Scientist: The target is a KaiC domain-containing protein from unclassified Theionarchaea, possibly a single domain of it: MYQSEKGNLFIALLQVHYMQYFKTGIKGFDIIMDKGLPDRTTIILHGPPGTGIRVFGQQFVYSGLQLGAHCIYFTSERSSGEIIDDMKFYEWDVEKYVEKKQLTFIDAYTTRYEKSYSQDLDIFKELVWDVGASNQLRLALGKHLEQMAGQKGTEVRCMIDSLSSLFRTENPEDVIDLFEIIQMDAKKYGGIYLFILDKGVHDERLVNTLLYLADGIFDFSTRERGSELEHVMRVQKLKNMIFSTKLIPYIISKEGVVVETTERII

The starting binder is a nanobody: QVQLVESGGGLVQPGGSLRLSCAASGFTISYSTMIWVRQAPGKGPEWIAYINDNRIRHRDDSTKGRFTISRDNAKNTLYLQMTSLKPEDTALYYCARLDLDYSPKLYRGPGTQVTVSS

Co-folded model of the target and the binder:
Amino acid sequence: MYQSEKGNLFIALLQVHYMQYFKTGIKGFDIIMDKGLPDRTTIILHGPPGTGIRVFGQQFVYSGLQLGAHCIYFTSERSSGEIIDDMKFYEWDVEKYVEKKQLTFIDAYTTRYEKSYSQDLDIFKELVWDVGASNQLRLALGKHLEQMAGQKGTEVRCMIDSLSSLFRTENPEDVIDLFEIIQMDAKKYGGIYLFILDKGVHDERLVNTLLYLADGIFDFSTRERGSELEHVMRVQKLKNMIFSTKLIPYIISKEGVVVETTERII
Amino acid sequence: QVQLVESGGGLVQPGGSLRLSCAASGFTISYSTMIWVRQAPGKGPEWIAYINDNRIRHRDDSTKGRFTISRDNAKNTLYLQMTSLKPEDTALYYCARLDLDYSPKLYRGPGTQVTVSS
């Protein structure tokens, strides 16, 4: 390894931080995003209800599991059991991945909202609420990522479902701080991190702050096409990648999100 | 395996000070939320303050300003510095670990008695 001064410079240039990309596993999307998505990236999925942003994120997680990625799913609006059941609708059976700890749920719903979940100490629920779901996510995610730091070449996929639920119950400044901490974790430990943000329900300044901070923004909406509504998405922002800003039609089928591939390449 | 052992309690006069310690083993406190809890005779438990890697919180103003929670991650030890002690601070003090990952749990030690009496 150690050679002449010129040889050391050449080896160092080959070792210059080379951006890795990971295919999403979402039908049609990987053709449009030829390299896949860049590692070390935080992406906001921004859209109204009924546009399938959660299905997109769940599909991304499931495809990652099949490809050997370690996946982390934060859920604050529903229990992890409900998420698993939702994914079964698409025949995305993730229970085996949970059992072997390839998929990790950080469930901020069950301990806070299900009355049957309790421990002997009266203060447990009080502490869980005061600590807050954003701190639960930050601490649990940090622990998991640091434990994985010694496992070279391991792809990480993280789904935060959702930022909108955190803003509803948490101090907005704490949620922004959390987002920035996860961005730092992404740069340090790697991974592709998807965050759900619902359109139309948050303070505009708060939304603009997140959209400015994020490495990527995938915008989901509908458009009129004749007498029917068509689902479309747009990559509005994505650092470290050249991308098209054209609207990308998609459908939601039993196979999940299916992106129409374009054969019309210049 | 997970073990929390408190020390530093005792008898003290009103207005006095005590420093409680909690030695943790079987886990690293740096990724946990660590809490001091007290239970006065005939009353339910009451959390006092907690600390994690970015936050210190007190439950209310009854101890804020008089009690200071801190930790030493290198020694894996949690502390509670108590000053201006009052008779109503008499209680069993114990440390707790709130683990909020896949199977949220609250772990606690056996506690150390603090008695404030003239």
């Amino acid at each position: 390894m150690y050679q002449s001064e010129k040889g050391n410079l050449f080896i160092a240039l080959l070792q210059v931080h080379y951006m890795q990309y990971f295919k999403t596993g979402i039908k049609g999307f990987d053709i449009i995003m030829d390299k896949g998505l860049p590692d070390r990236t935080t992406i906001i999925l921004h859209g109204p209800p009924g546009t399938g942003i959660r299905v997109f994120g769940q599909q991304f997680v499931y495809s990652g599991l099949q490809l050997g990625a370690h996946c982390i799913y934060f859920t604050s609006e529903r229990s992890s059991g409900e998420i698993i059941d939702d994914m079964k609708f698409y025949e995305w059976d993730v229970e085996k991945y949970v059992e072997k700890k390839q998929l990790t749920f950080i469930d901020a719903y069950t301990t806070r909202y299900e009355k049957s979940y309790s421990q002997d100490l009266d203060i447990f629920k009080e502490l869980v609420w005061d600590v807050g779901a954003s701190n639960q996510l930050r601490l649990a995610l940090g622990k998991h990522l640091e434990q994985m730091a010694g496992q070279k070449g391991t792809e990480v996929r993280c789904m935060i479902d959702s930022l909108s639920s955190l803003f509803r119950t948490e101090n907005p400044e704490d949620v922004i701080d959390l987002f920035e901490i996860i961005q730092m974790d992404a740069k340090k430990y790697g991974g592709i991190y998807l965050f759900i943000l619902d359109k139309g329900v948050h303070d505009e300044r708060l939304v603009n702050t997140l959209l400015y901070l994020a490495d990527g923004i995938f915008d989901f909406s509908t458009r009129e096409r004749g007498s029917e509504l068509e689902h479309v998405m747009r990559v509005q922002k994505l650092k470290n990648m050249i991308f098209s800003t054209k609207l990308i039609p998609y459908i939601i089928s039993k196979e999940g999100v299916v992106v129409e591939t374009t054969e019309r390449i210049i | 395996q997970v073990q929390l052992v408190e020390s530093g309690g005792g008898l003290v006069q009103p207005g006095g000070s005590l420093r409680l310690s909690c030695a943790a083993s079987g886990f690293t406190i740096s990724y946990s939320t660590m809490i001091w809890v007290r239970q006065a005779p005939g009353k339910g438990p009451e959390w006092i303050a907690y600390i994690n890697d970015n936050r210190i919180r007190h439950r209310d103003d009854s101890t804020k300003g008089r009690f200071t929670i801190s930790r030493d991650n290198a020694k894996n030890t949690l502390y509670l510095q108590m000053t201006s002690l009052k008779p109503e601070d008499t209680a069993l003090y114990y440390c707790a670990r709130l683990d909020l990952d896949y199977s949220p749990k609250l772990y606690r030690g056996p506690g150390t008695q603090v008695t404030v009496s003239s």

Where does it sit?

Colleague: On a mostly helical surface. Its framework and CDR3 cover the target's hydrophobic Ile123, Phe124 and Leu127, while CDR2 meets the charged Glu126, Asp130 and Arg138. Numbering is sequential along each chain, with no antibody scheme. Every structure and outcome here is computed, and nothing is measured.

Scientist: With the start as our baseline, what does L106V in CDR3 do?

Colleague: It underperforms in silico. Leu106 rests against the target's Ile123 and Phe124, and its backbone hydrogen-bonds to Gln119. Valine keeps only Phe124, probably lacking the reach, and new packing elsewhere does not compensate.

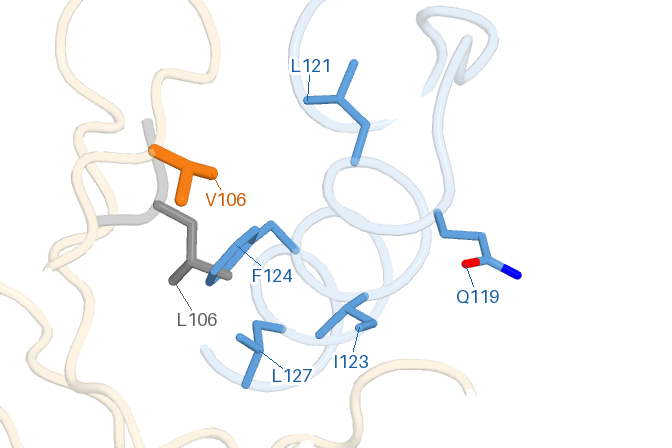
L106V is shown near target Gln119, Ile123 and Phe124, with the old side chain gray, the new one orange and target residues blue. Only one of the repeated predictions is pictured each time, with dashes for its possible hydrogen bonds; a bond that most other predictions lack is treated as absent in the text.

Scientist: And Y31R, in CDR1?

Colleague: It scores about level with the baseline, which stays. Tyr31 packs against and hydrogen-bonds to the target's Glu146. Arginine forms a salt bridge there instead, apparently an even trade.

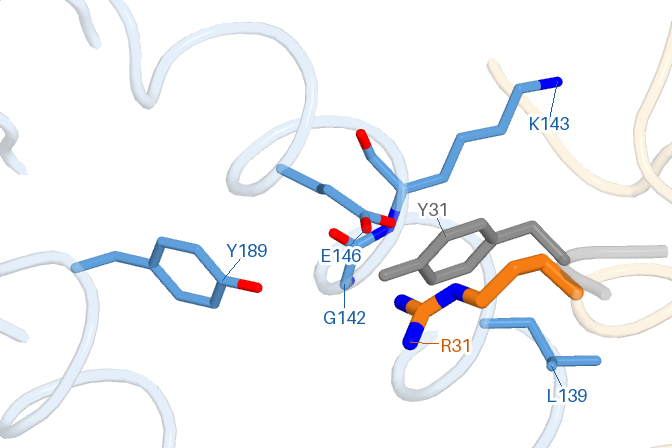
Y31R is shown with target Lys143 and Glu146.

Scientist: What about L106S?

Colleague: That is expected to hurt. Like valine, serine keeps target Phe124 but loses Ile123 and the backbone bond to Gln119. Both results suggest that this hydrophobic patch suits leucine's longer side chain.

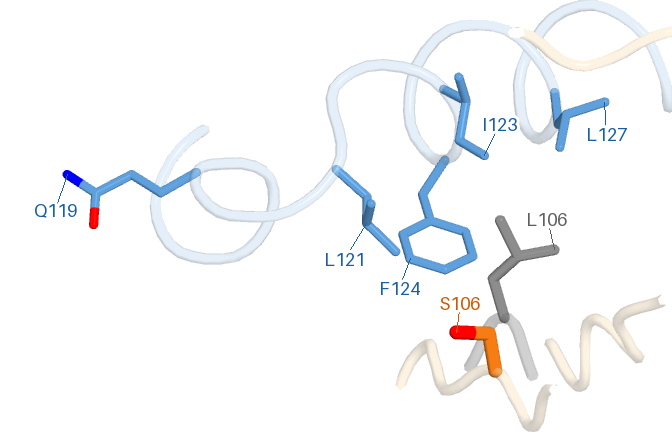
L106S is shown with target Gln119, Ile123 and Phe124.

Scientist: How does R55K in CDR2 fare?

Colleague: It makes no real difference. Arg55 only grazes the target's Val131, Asn135 and Asp174, and lysine grazes just Asn135. Swapping one positive charge for another at the periphery seems to matter little.

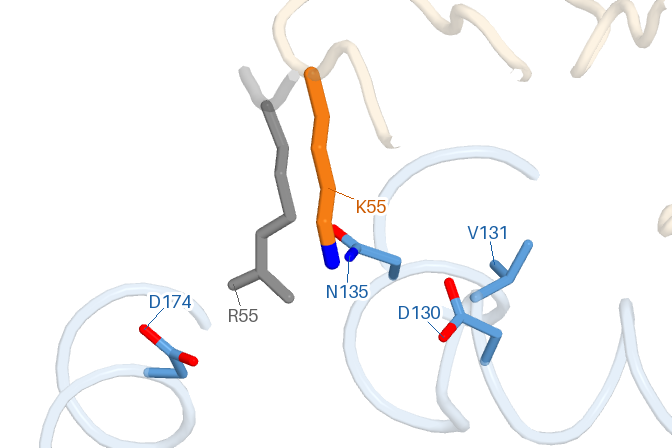
R55K is shown with target Val131, Asn135 and Asp174.

Scientist: And R59E/P104A, across CDR2 and CDR3?

Colleague: That design scores far below the baseline. Arg59's salt bridge to target Glu126 disappears, as does binder Trp47's packing against that residue, and Glu59 finds no lasting partner. Ala104 keeps target Thr111 and adds Phe124, but loses the backbone hydrogen bond to Tyr117. Placing an acid near an acid is a plausible cause, though this pair cannot separate the mutations.

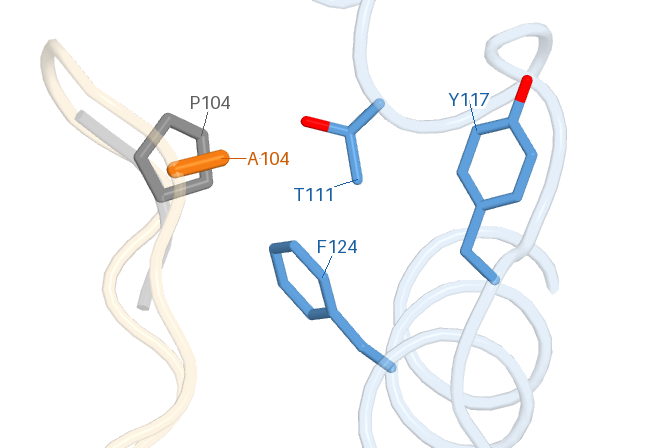
P104A is shown with target Thr111, Tyr117 and Phe124.

Scientist: What happens with Y31L?

Colleague: The prediction is essentially unchanged. Leucine gives up tyrosine's contacts with target Glu146 and makes no consistent replacement, so those contacts may be worth little on their own.

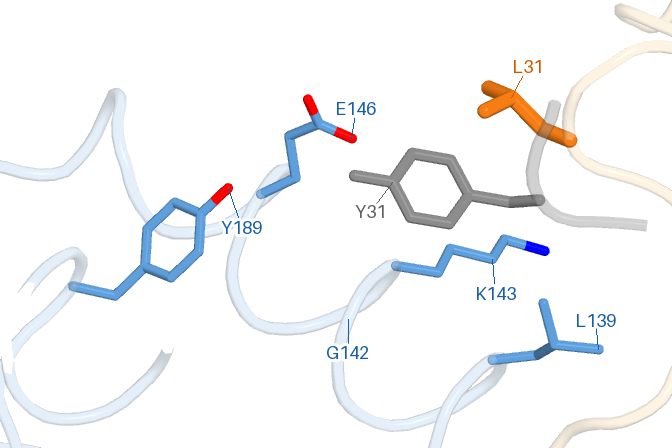
Y31L is shown with target Leu139 and Glu146.

Scientist: And Y31M/D99P?

Colleague: It underperforms badly in silico. No reliable placement of the binder emerges, so contacts cannot explain why. Asp99 in CDR3 only brushes target Lys143 in the baseline. Proline might distort that loop by restricting its backbone, but neither mutation is tested alone.

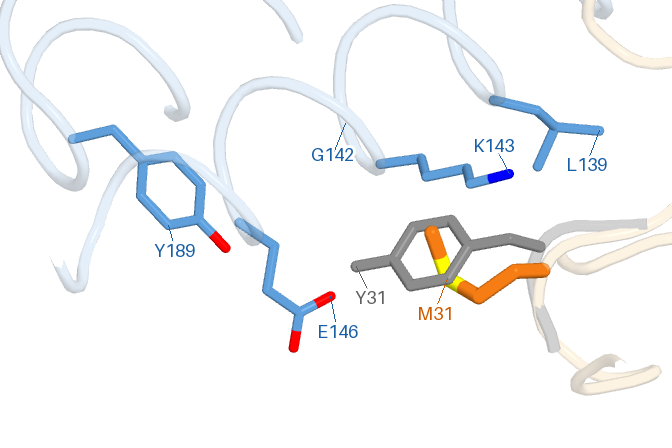
Y31M is shown with target Leu139, Lys143 and Glu146.

Scientist: What about Y31F/N52D?

Colleague: It roughly ties with the baseline. Phe31 loses the hydrogen bond but lies against the target's Gly142, Lys143 and Glu146. In CDR2, Asp52 turns a hydrogen bond with target Arg138 into a salt bridge and still touches Leu139. The chemistry looks reasonable, yet brings no net predicted gain.

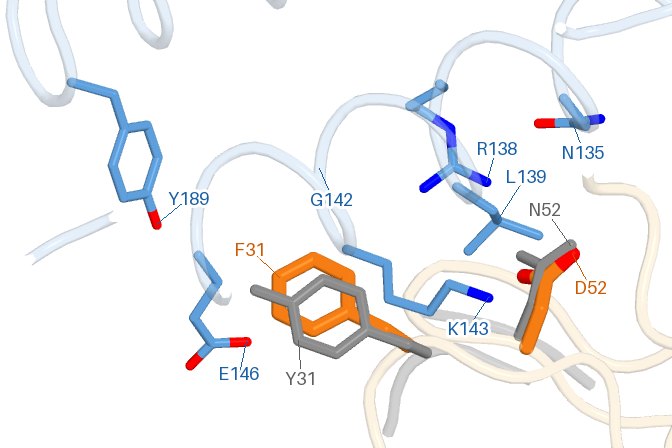
Y31F/N52D is shown with target Arg138, Leu139, Lys143 and Glu146.

Scientist: How does Y31W do?

Colleague: It outperforms the start in silico and becomes the baseline. Tryptophan retains a hydrogen bond to target Glu146 and extends the packing over Leu139, Gly142 and Lys143. Glycine has no side chain, which probably leaves room for the broad indole ring against the helix.

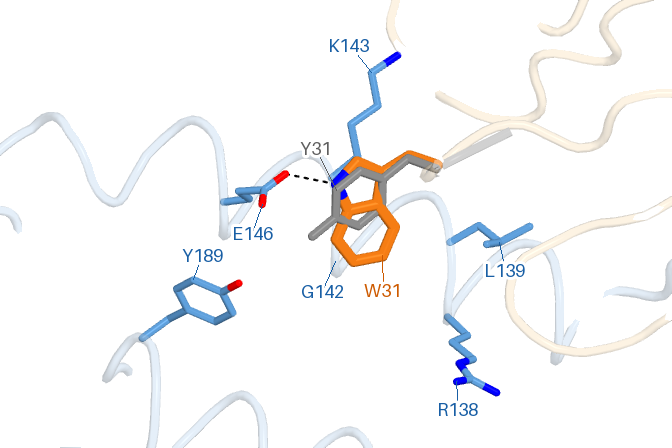
Y31W is shown with target Leu139, Gly142, Lys143 and Glu146.

Scientist: From there, what does W31N do?

Colleague: It is expected to hurt greatly. Asparagine holds none of tryptophan's contacts, and the binder shifts, with framework Val37 moving from target Ile123 to Leu127. The large ring may help set the binder's position.

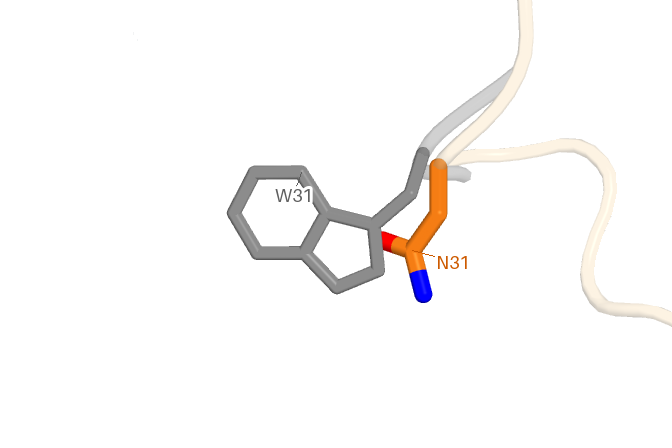
W31N is shown with the old binder laid onto the new pose and no target residue close enough to draw.

Scientist: And W31H?

Colleague: It scores below the baseline. Histidine makes no persistent target contact, and binder Asp53 loses its salt bridge to target Arg138. The smaller, more polar ring apparently cannot cover the same surface.

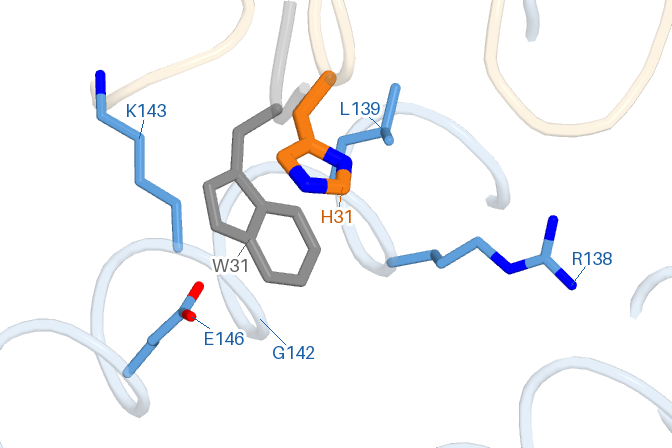
W31H is shown with target Arg138, Leu139 and Glu146.

Scientist: What about T33V/N52A, in CDR1 and CDR2?

Colleague: The pair is expected to help, and it joins Trp31 in the baseline. Thr33 only skims the target's Val131 and Leu139, whereas valine, with a methyl replacing the hydroxyl, packs against Val131. Asn52, which in the Trp31 design hydrogen-bonds to target Asn135 and touches Leu139, becomes an alanine resting on Asn135. Binder Asp53 and Arg55 also gain packing against target Arg138 and Asp174, respectively. A snugger, less polar fit is plausible, but neither mutation can be credited alone.

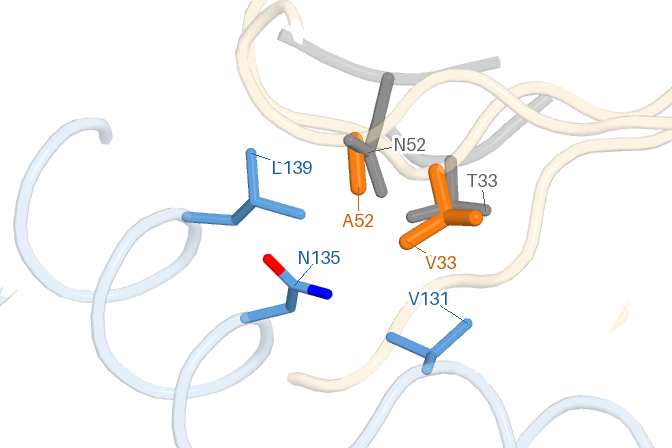
T33V/N52A is shown with target Val131, Asn135 and Leu139.

Scientist: And P104A by itself?

Colleague: It comes out about even, so proline stays. In this background, both residues contact the target's Thr111 and Phe124. Binder Leu106 loses its backbone bond to target Gln119 without evident cost. The result points toward R59E as the trouble in the earlier pair, although the baseline has changed since.

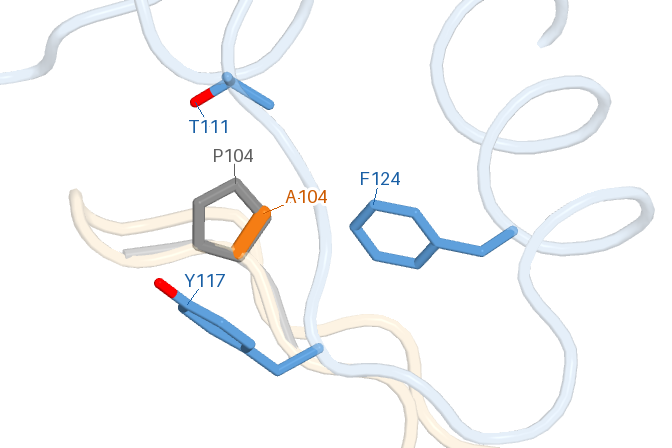
P104A is shown beside target Thr111, Tyr117 and Phe124.

Scientist: How does W31I fare?

Colleague: It underperforms in silico. Tryptophan spans the target helix from Arg138 to Glu146, while isoleucine scarcely reaches Leu139. Binder Trp47, Ala52 and Arg55 lose some packing too. Hydrophobicity alone seems insufficient to replace the indole.

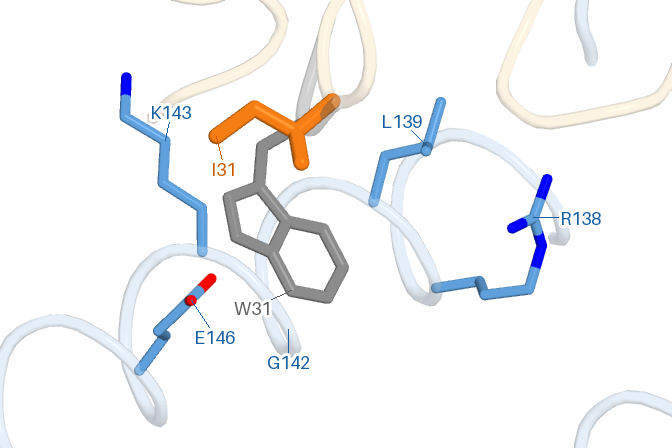
W31I is shown with target Arg138, Leu139 and Glu146.

Scientist: Which design is best overall?

Colleague: Y31W/T33V/N52A, which scores far above the start and has a confidently predicted interface: QVQLVESGGGLVQPGGSLRLSCAASGFTISWSVMIWVRQAPGKGPEWIAYIADNRIRHRDDSTKGRFTISRDNAKNTLYLQMTSLKPEDTALYYCARLDLDYSPKLYRGPGTQVTVSS

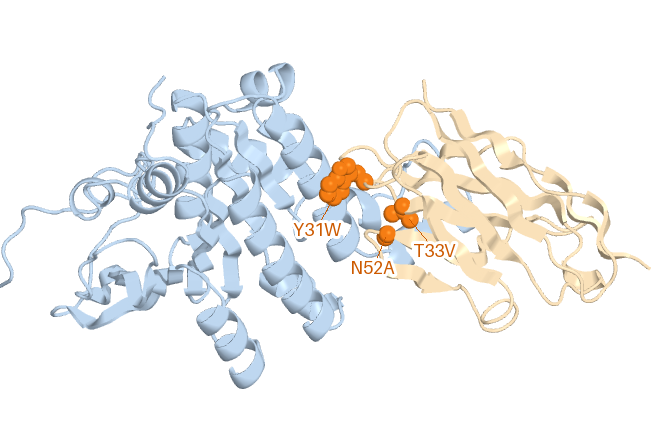
The whole final complex is shown with the target pale blue, the binder pale orange and the side chains of Y31W/T33V/N52A as orange spheres.

Scientist: So what does this target want from a binder?

Colleague: The predictions favor tryptophan at binder position 31, covering the helix around target Gly142 and hydrogen-bonding to Glu146. They also favor small nonpolar residues together at 33 and 52, facing target Val131 and Asn135.

The target's Ile123, Phe124 and Leu127 are covered by the binder's hydrophobic Ile35, Val37, Pro45, Trp47, Leu98 and Leu106. Around them, binder Asp53, Arg57, Arg59 and Asp101 pair with target Arg138, Asp130, Glu126 and Lys143, respectively. Most of these positions are never varied, so their roles rest on modelled contacts.

The predictions disfavor shortening Leu106 or replacing Trp31 with something smaller. On the weaker evidence of paired mutations, they also argue against reversing the charge at 59 or putting proline at 99. New salt bridges at 31 or 52 bring no apparent advantage, while the predicted gains accompany added packing.